The only phenylalanine in the target chain sat in a helix, with leucines and a methionine on neighbouring turns. That chain came from the sensory transduction protein RegX3 of Actinomycetota and may represent a single domain. The binder was a nanobody of 119 residues.

Target sequence: MNGDTITLPLKEFDLLEYLMRNSGRVLTRGQLIDRVWGADYVGDTKTLDVHVKRLRSKIEADPANPVHLVTVRGLGYKLEG

Starting nanobody: EVQLVESGGGVVQPGGSLRLSCAASGSTEGFFFMYWYRQAAGIERELIATILHLGEGHYVDSVKGRFTISRDNSENTMYLQMNSLRAEDTGLYYCAALEFGNFKIAMYWGQGTLVTVSS

Predicted complex (target, then binder):
Amino acid sequence: MNGDTITLPLKEFDLLEYLMRNSGRVLTRGQLIDRVWGADYVGDTKTLDVHVKRLRSKIEADPANPVHLVTVRGLGYKLEG
Amino acid sequence: EVQLVESGGGVVQPGGSLRLSCAASGSTEGFFFMYWYRQAAGIERELIATILHLGEGHYVDSVKGRFTISRDNSENTMYLQMNSLRAEDTGLYYCAALEFGNFKIAMYWGQGTLVTVSS
């Protein structure tokens, strides 16, 4: 069915937008937290990982084997271009 | 409005080749992710290939080395070159595209183009 839409919560939308604007580049965990939650964010940084998991469930054909939103171990995440 | 239109399907013998096209129109944001799926009779659609906006292709194992996905952003068209076709490749081939914007993601599908591989 054409035009099936999924509404993204604000943080998921902001996260995906930032990743898309930097497609092909690794964004560090710090860069992602600062951009999406703010440079003065003091909460649990695992919130990033939760939001990445939620995005994968929406944009990956197989979220367990992502091809778009990939982890770069020790650094952060990248949206493959 | 967004439309995806596949073409290039047909009847071919095993070992033959076909080239599918997917012409996309109507998107104001552009399509970031594009895909080819196929559906054999009585089976759910399966993803077979994905192309990223920089042109890198990803494939499932069953078509890897035989199929090549490509994209011409200036013509807003995606292609699937299918070589060394086998009977199990028979099915409806759908293109799909993901659009992002306005706090939404939207998936669009074409109508499908039939590929029949028979001896």

Every structure here was computed, and every verdict on binding came from a prediction about the interface, not a measurement. Numbering runs sequentially along each chain and follows no antibody scheme. Each trial made swaps in the reference, meaning the best binder so far. At first this was the starting nanobody, which could not be placed reliably on the target.

## Trial 1: Tyr108

With Tyr108→Phe engineered into the binder, the target was predicted to find it much the same partner. The new CDR3 ring lay against target Gly3, but removing the hydroxyl brought no evident gain, and the reference stayed.

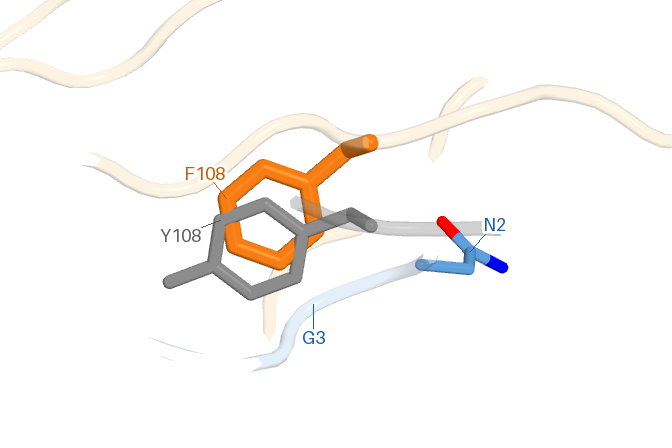
Tyr108→Phe, with the old side chain gray, the new one orange, and target Asn2 and Gly3 blue. Each close-up shows one of several predicted models, with close polar atoms joined by dashes; a bond that most other predictions lack is treated as absent in the text.

## Trial 2: Tyr35, Phe103 and Tyr108

Tyr35→Gly + Phe103→Lys + Tyr108→Val yielded a looser predicted binder and was dropped. Three aromatic rings left CDR1 and CDR3 together, perhaps costing buried surface, though neither version had a dependable pose to show it.

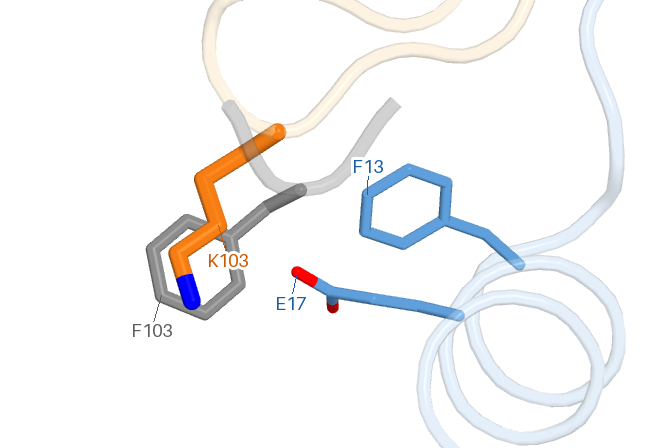
Phe103→Lys near target Phe13 and Glu17, with the old binder laid onto the new pose.

## Trial 3: Phe33

Once Phe33→Gln was introduced, the modelled interaction weakened. The placement remained uncertain, but the cost of trading a ring for a polar amide suggested that this CDR1 position needed a hydrophobic side chain.

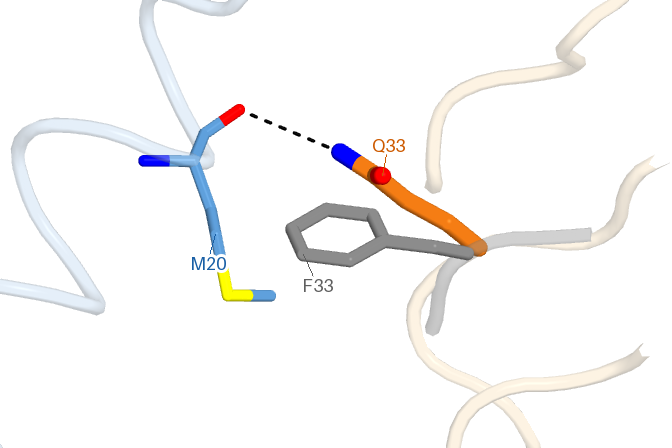
Phe33→Gln near target Met20, with the old binder superimposed on the new pose.

## Trial 4: Tyr35

Given Tyr35→Phe, the target was expected to find the nanobody a looser partner. Only a hydroxyl was removed from CDR1, so a lost hydrogen bond was a reasonable inference, although these models were too uncertain to identify its partner.

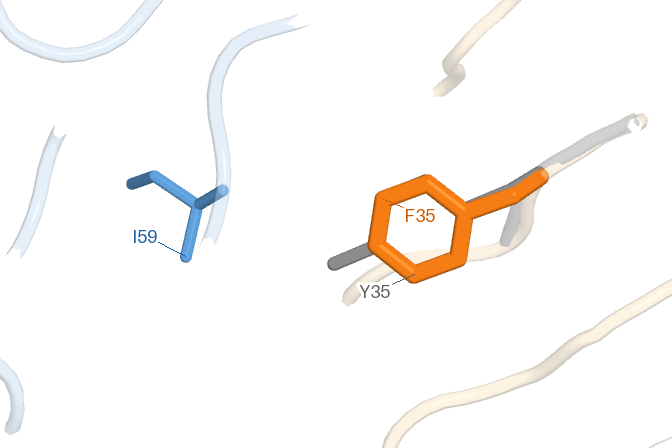
Tyr35→Phe near target Ile59, with the old binder overlaid on the new pose.

## Trial 5: Phe103

Phe103→Ser, applied to the reference, gave weaker computed binding. No trustworthy pose emerged. Serine offers little of a phenyl ring's nonpolar surface, which may have mattered in this part of CDR3.

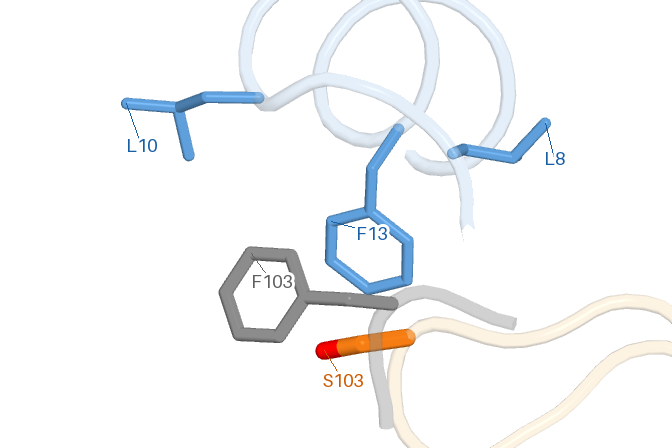
Phe103→Ser with target Leu8, Leu10 and Phe13.

## Trial 6: His53

After His53→Phe, the predicted interaction persisted essentially unaltered. The new CDR2 ring found no consistent contact with the target, which may explain why extra hydrophobicity bought nothing. Histidine stayed.

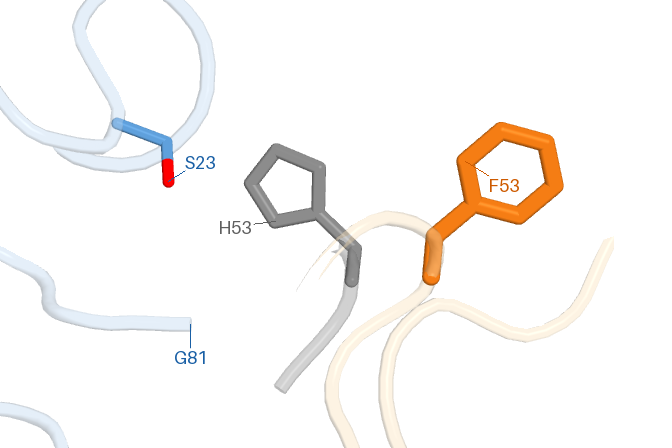
His53→Phe with target Ser23 and Gly81.

## Trial 7: Tyr35, Leu98 and Ile105

With Tyr35→Met + Leu98→Asp + Ile105→Arg built in, the nanobody was predicted to be a looser partner. Two aliphatic CDR3 residues became charged while CDR1 lost its hydroxyl at 35. Without a settled pose, the cost could not be divided among them.

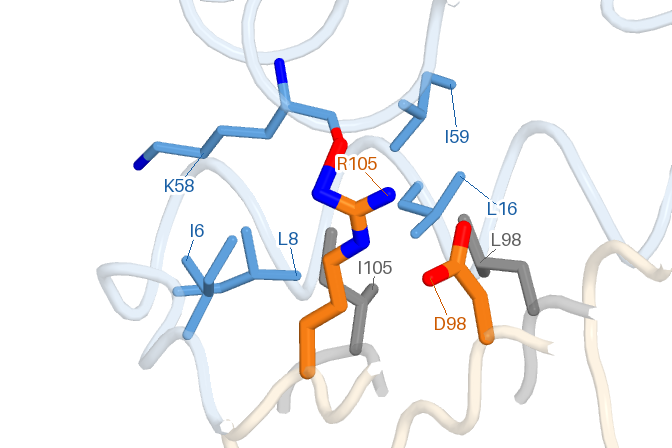
Ile105→Arg and Leu98→Asp with target Ile6, Leu8, Leu16, Lys58 and Ile59.

## Trial 8: Tyr35, Leu98 and Asn102

Tyr35→Met + Leu98→Glu + Asn102→His produced a binder of lower predicted affinity. As in the previous trial, methionine at 35 came with an acid at 98. Either could have been responsible, as could the CDR3 histidine, and there were no reliable contacts to consult.

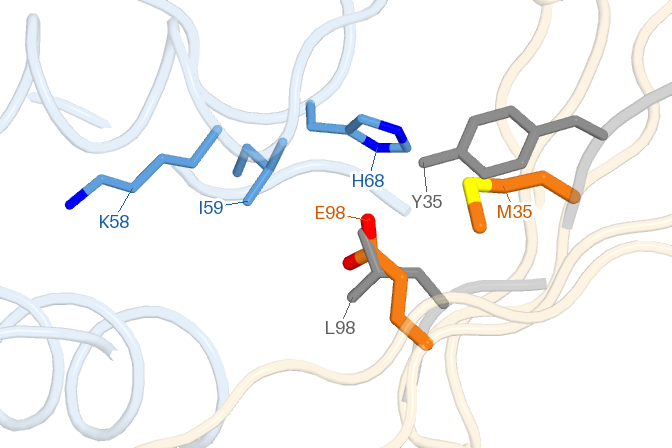
Tyr35→Met and Leu98→Glu with target Lys58, Ile59 and His68.

## Trial 9: Phe33, Thr50 and Phe100

Once Phe33→Tyr + Thr50→Ser + Phe100→Trp went in, the computed interaction weakened. Each CDR took one conservative swap, with two aromatics growing and a threonine losing its methyl. Crowding was possible, but the binder's position was too doubtful to confirm it.

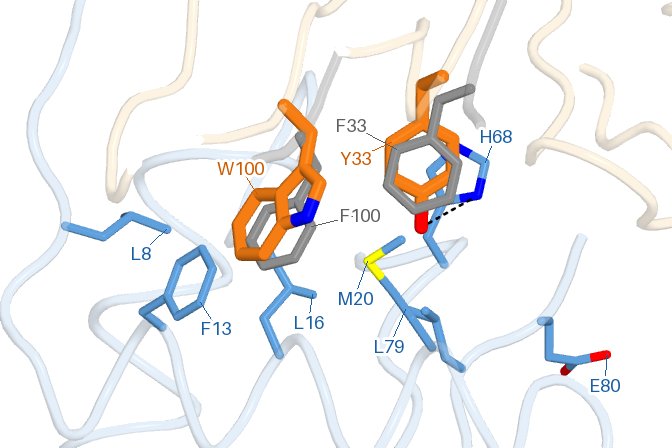
Phe100→Trp and Phe33→Tyr with target Leu8, Phe13, Leu16, Met20, His68 and Leu79.

## Trial 10: Phe33

With Phe33→Tyr alone, the target was predicted to find the binder a looser partner. Again there was no firm pose. Since glutamine had also lost here, the position seemed to dislike polar groups even when the ring was kept.

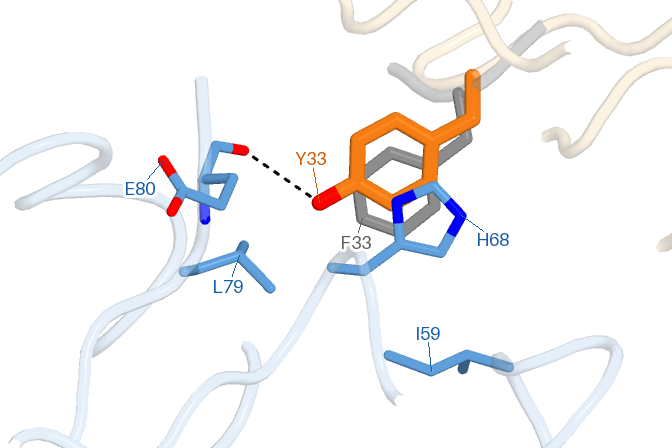
Phe33→Tyr with target Ile59, His68, Leu79 and Glu80.

## Trial 11: Leu54, Leu98 and Ala106

Leu54→Thr + Leu98→Met + Ala106→Asp yielded a binder modelled as roughly equivalent to the reference, and was not kept. Methionine preserved the nonpolar character at 98 while CDR2 and CDR3 each gained a polar group. With the pose unresolved, tolerance could not be told from cancelling effects.

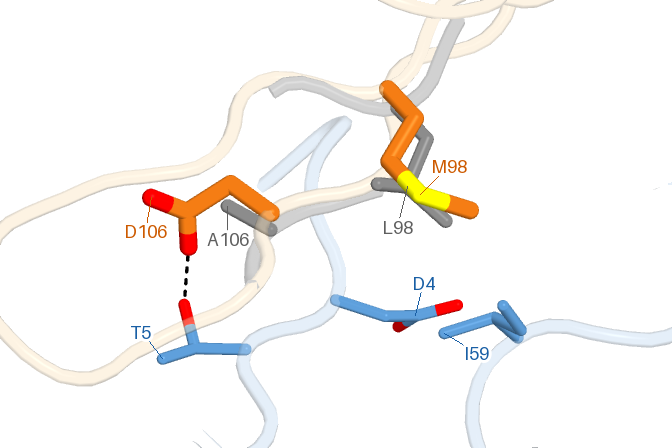
Ala106→Asp and Leu98→Met with target Asp4, Thr5 and Ile59.

## Trial 12: Tyr35, Leu52 and His58

When Tyr35→Ile + Leu52→Ile + His58→Phe was introduced, the predicted interaction weakened, leaving the starting nanobody as the reference. No contacts could be trusted. Trial 4 made the loss of Tyr35 a suspect, which left the two CDR2 swaps hard to judge.

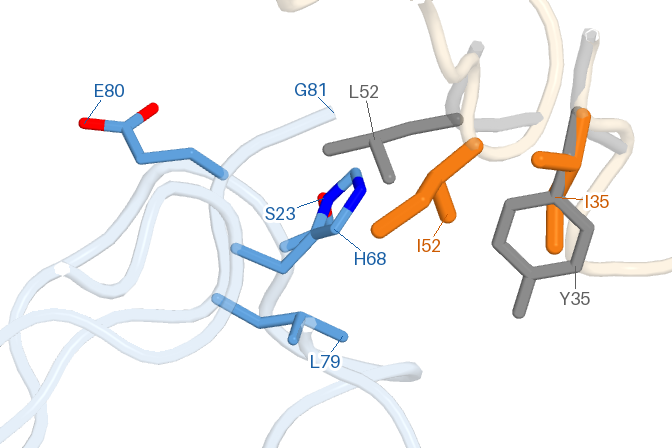
Leu52→Ile and Tyr35→Ile near target His68, Leu79, Glu80 and Gly81, with the old binder laid onto the new pose.

## Trial 13: His58, Ala106 and Met107

With His58→Tyr + Ala106→Thr + Met107→Thr engineered in, the target was predicted to find the nanobody a far tighter partner. This became the reference, and it had a well-defined pose.

In CDR2, Tyr58 rested on target Val67. In CDR3, Thr106 lay against target Gly3 and Thr5 and hydrogen-bonded to the latter, while Thr107 made a backbone-to-backbone hydrogen bond with target Asp4. Threonine favors extended conformations, so the pair may have helped CDR3 lie along the target strand carrying Asp4 and Thr5. None of the three swaps was tested alone, so the credit belonged to the set.

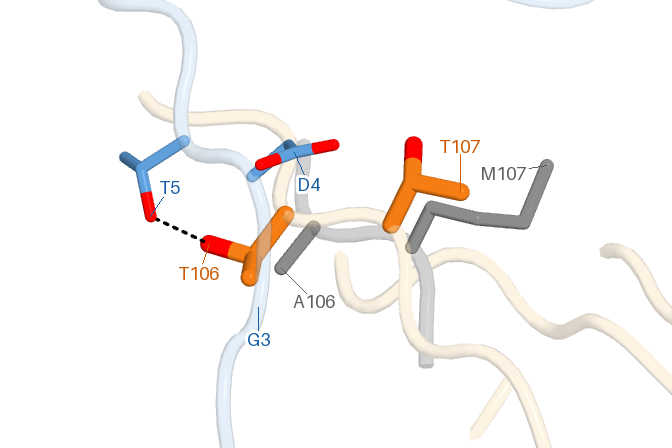
Ala106→Thr and Met107→Thr with target Gly3, Asp4 and Thr5.

## Trial 14: Phe33, Leu98 and Tyr108

Phe33→Tyr + Leu98→Phe + Tyr108→Val, applied to the new reference, yielded a far looser predicted binder and was discarded. Beforehand, Phe33 had nestled among target Ile59, His68 and Leu79, Leu98 had shared Ile59, and Tyr108 had covered target Gly3. Afterwards the binder could no longer be placed with confidence. A hydroxyl and a bulkier neighbour may have disrupted the packing around Ile59, in keeping with trial 10, though the lost ring at 108 could also have contributed.

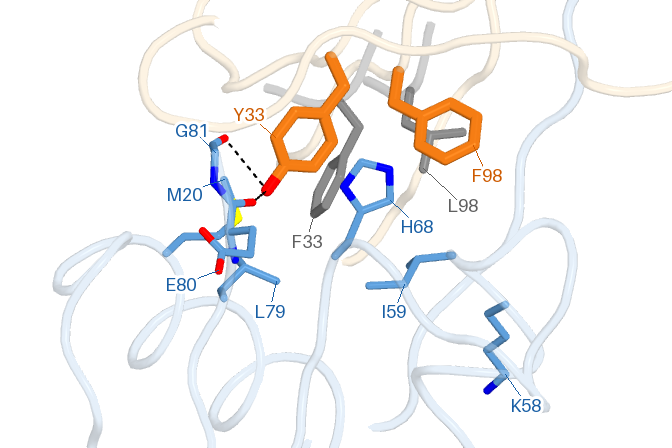
Phe33→Tyr and Leu98→Phe with target Met20, Lys58, Ile59, His68 and Leu79.

## Trial 15: Leu52

Once Leu52→Ile was introduced, the modelled interaction strengthened, and the swap joined the reference. Leucine had touched target His68, Leu79, Glu80 and Gly81, with a main-chain hydrogen bond to Gly81. Isoleucine kept all of this except Leu79, so the contacts did not explain the gain. Its β-branch may have steadied the CDR2 backbone beside the end of the target chain. The same swap had been part of a losing set in trial 12, on a different background.

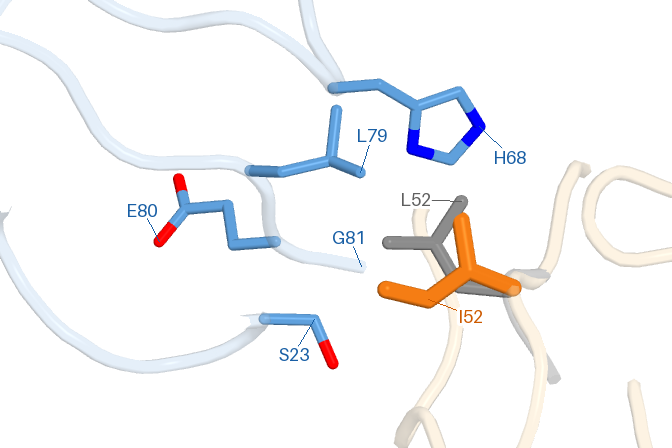
Leu52→Ile with target Ser23, His68, Leu79, Glu80 and Gly81.

## Trial 16: Ile51, Glu56 and Phe103

Carrying Ile51→Phe + Glu56→Asp + Phe103→Tyr, the nanobody was predicted to be a much looser partner, and the reference stood. Tyr103 retained phenylalanine's backbone bond to target Leu8 and its packing against Leu10 and Phe13. In CDR2, Ile51 had grazed target His68 and Gly81, whereas Phe51 brushed only His68, and Asp56 gave up glutamate's faint contact with Gly81.

Elsewhere, binder Thr107 and Trp109 gained backbone hydrogen bonds to target Gly3 and Asn2, respectively, but Ile52 lost its bond to Gly81 and framework Tyr37 left target Ala61. The bulkier residue at 51 may have shifted CDR2, although it was never tested alone.

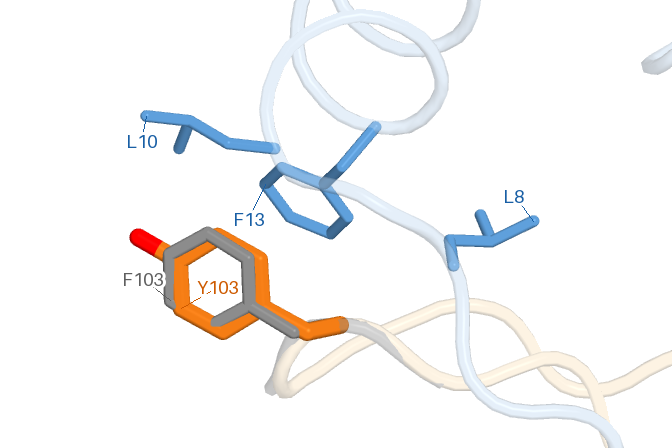
Phe103→Tyr with target Leu8, Leu10 and Phe13.

## Trial 17: Lys104

Lys104→Asn gave a binder computed to be about equal to the reference, so lysine stayed. Both side chains leaned on target Thr5, and asparagine added a hydrogen bond to target Thr7. Such a bond may merely replace one to water, which would explain the indifference of this CDR3 position.

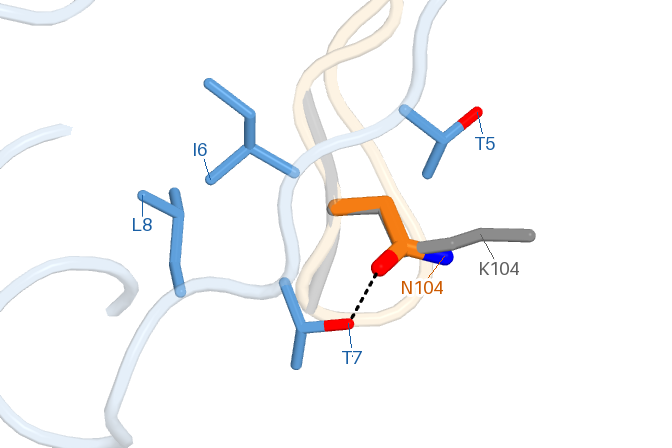
Lys104→Asn with target Thr5, Ile6, Thr7 and Leu8.

## Trial 18: Tyr35, Tyr58 and Asn102

After Tyr35→Lys + Tyr58→Val + Asn102→Glu, the predicted interaction weakened sharply, and the set was rejected. Tyr35 had hydrogen-bonded to the backbone of target Ile59, whereas lysine lay against target His68. Position 58 left target Val67 for packing and a backbone bond with Gly81, while position 102 only skimmed target Phe13 in either form.

Binder Thr50 also gained contact with Gly81, but Gly57 lost its backbone bond there, Ile52 parted from His68, and Tyr37 from target Ala61. The new contacts apparently could not compensate for that rearrangement.

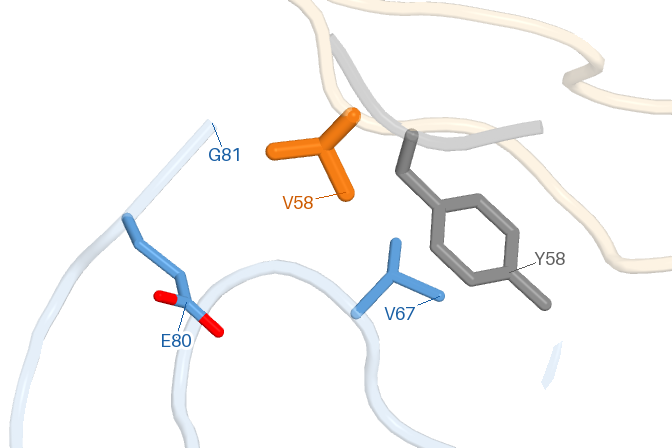
Tyr58→Val with target Val67, Glu80 and Gly81.

## The final design and what the target wanted

The best design came from trial 15 and carried Leu52→Ile + His58→Tyr + Ala106→Thr + Met107→Thr. It was predicted to bind far better than the start, with a confidently modelled interface.

Final nanobody: EVQLVESGGGVVQPGGSLRLSCAASGSTEGFFFMYWYRQAAGIERELIATIIHLGEGYYVDSVKGRFTISRDNSENTMYLQMNSLRAEDTGLYYCAALEFGNFKITTYWGQGTLVTVSS

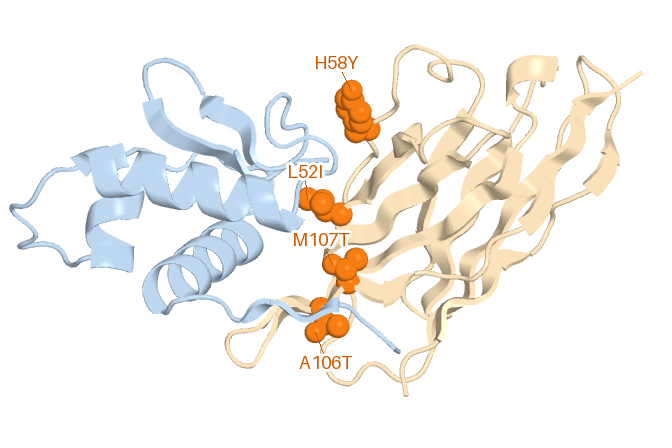
The whole final complex, with the target pale blue, the binder pale orange, and side chains that differ from the start as orange spheres.

The predictions favored an extended CDR3 paired with the target's backbone, where binder Phe103, Ile105 and Thr107 bonded to target Leu8, Ile6 and Asp4. Threonines at 106 and 107 suited this arrangement, although their benefit was seen only together with Tyr58. CDR2 held the other end of the target chain, with Ile52 and Gly57 bonded to Gly81, and isoleucine was preferred to leucine at 52.

Between those anchors, the models favored nonpolar packing. Binder Phe100 and Phe103 met the target's lone phenylalanine, Phe13. Binder Phe32 covered target Met20 and Leu79, while Phe33 and Leu98 converged on target Ile59. Binder Tyr35 and Thr50 added hydrogen bonds to the Ile59 backbone and to target His68.

The clearest things to avoid, each shown by a single swap, were polar groups at 33, loss of the hydroxyl at 35 and serine at 103. Acids or a ring at 98, arginine at 105 and phenylalanine at 51 appeared only in losing combinations, so the predictions argued against them less firmly.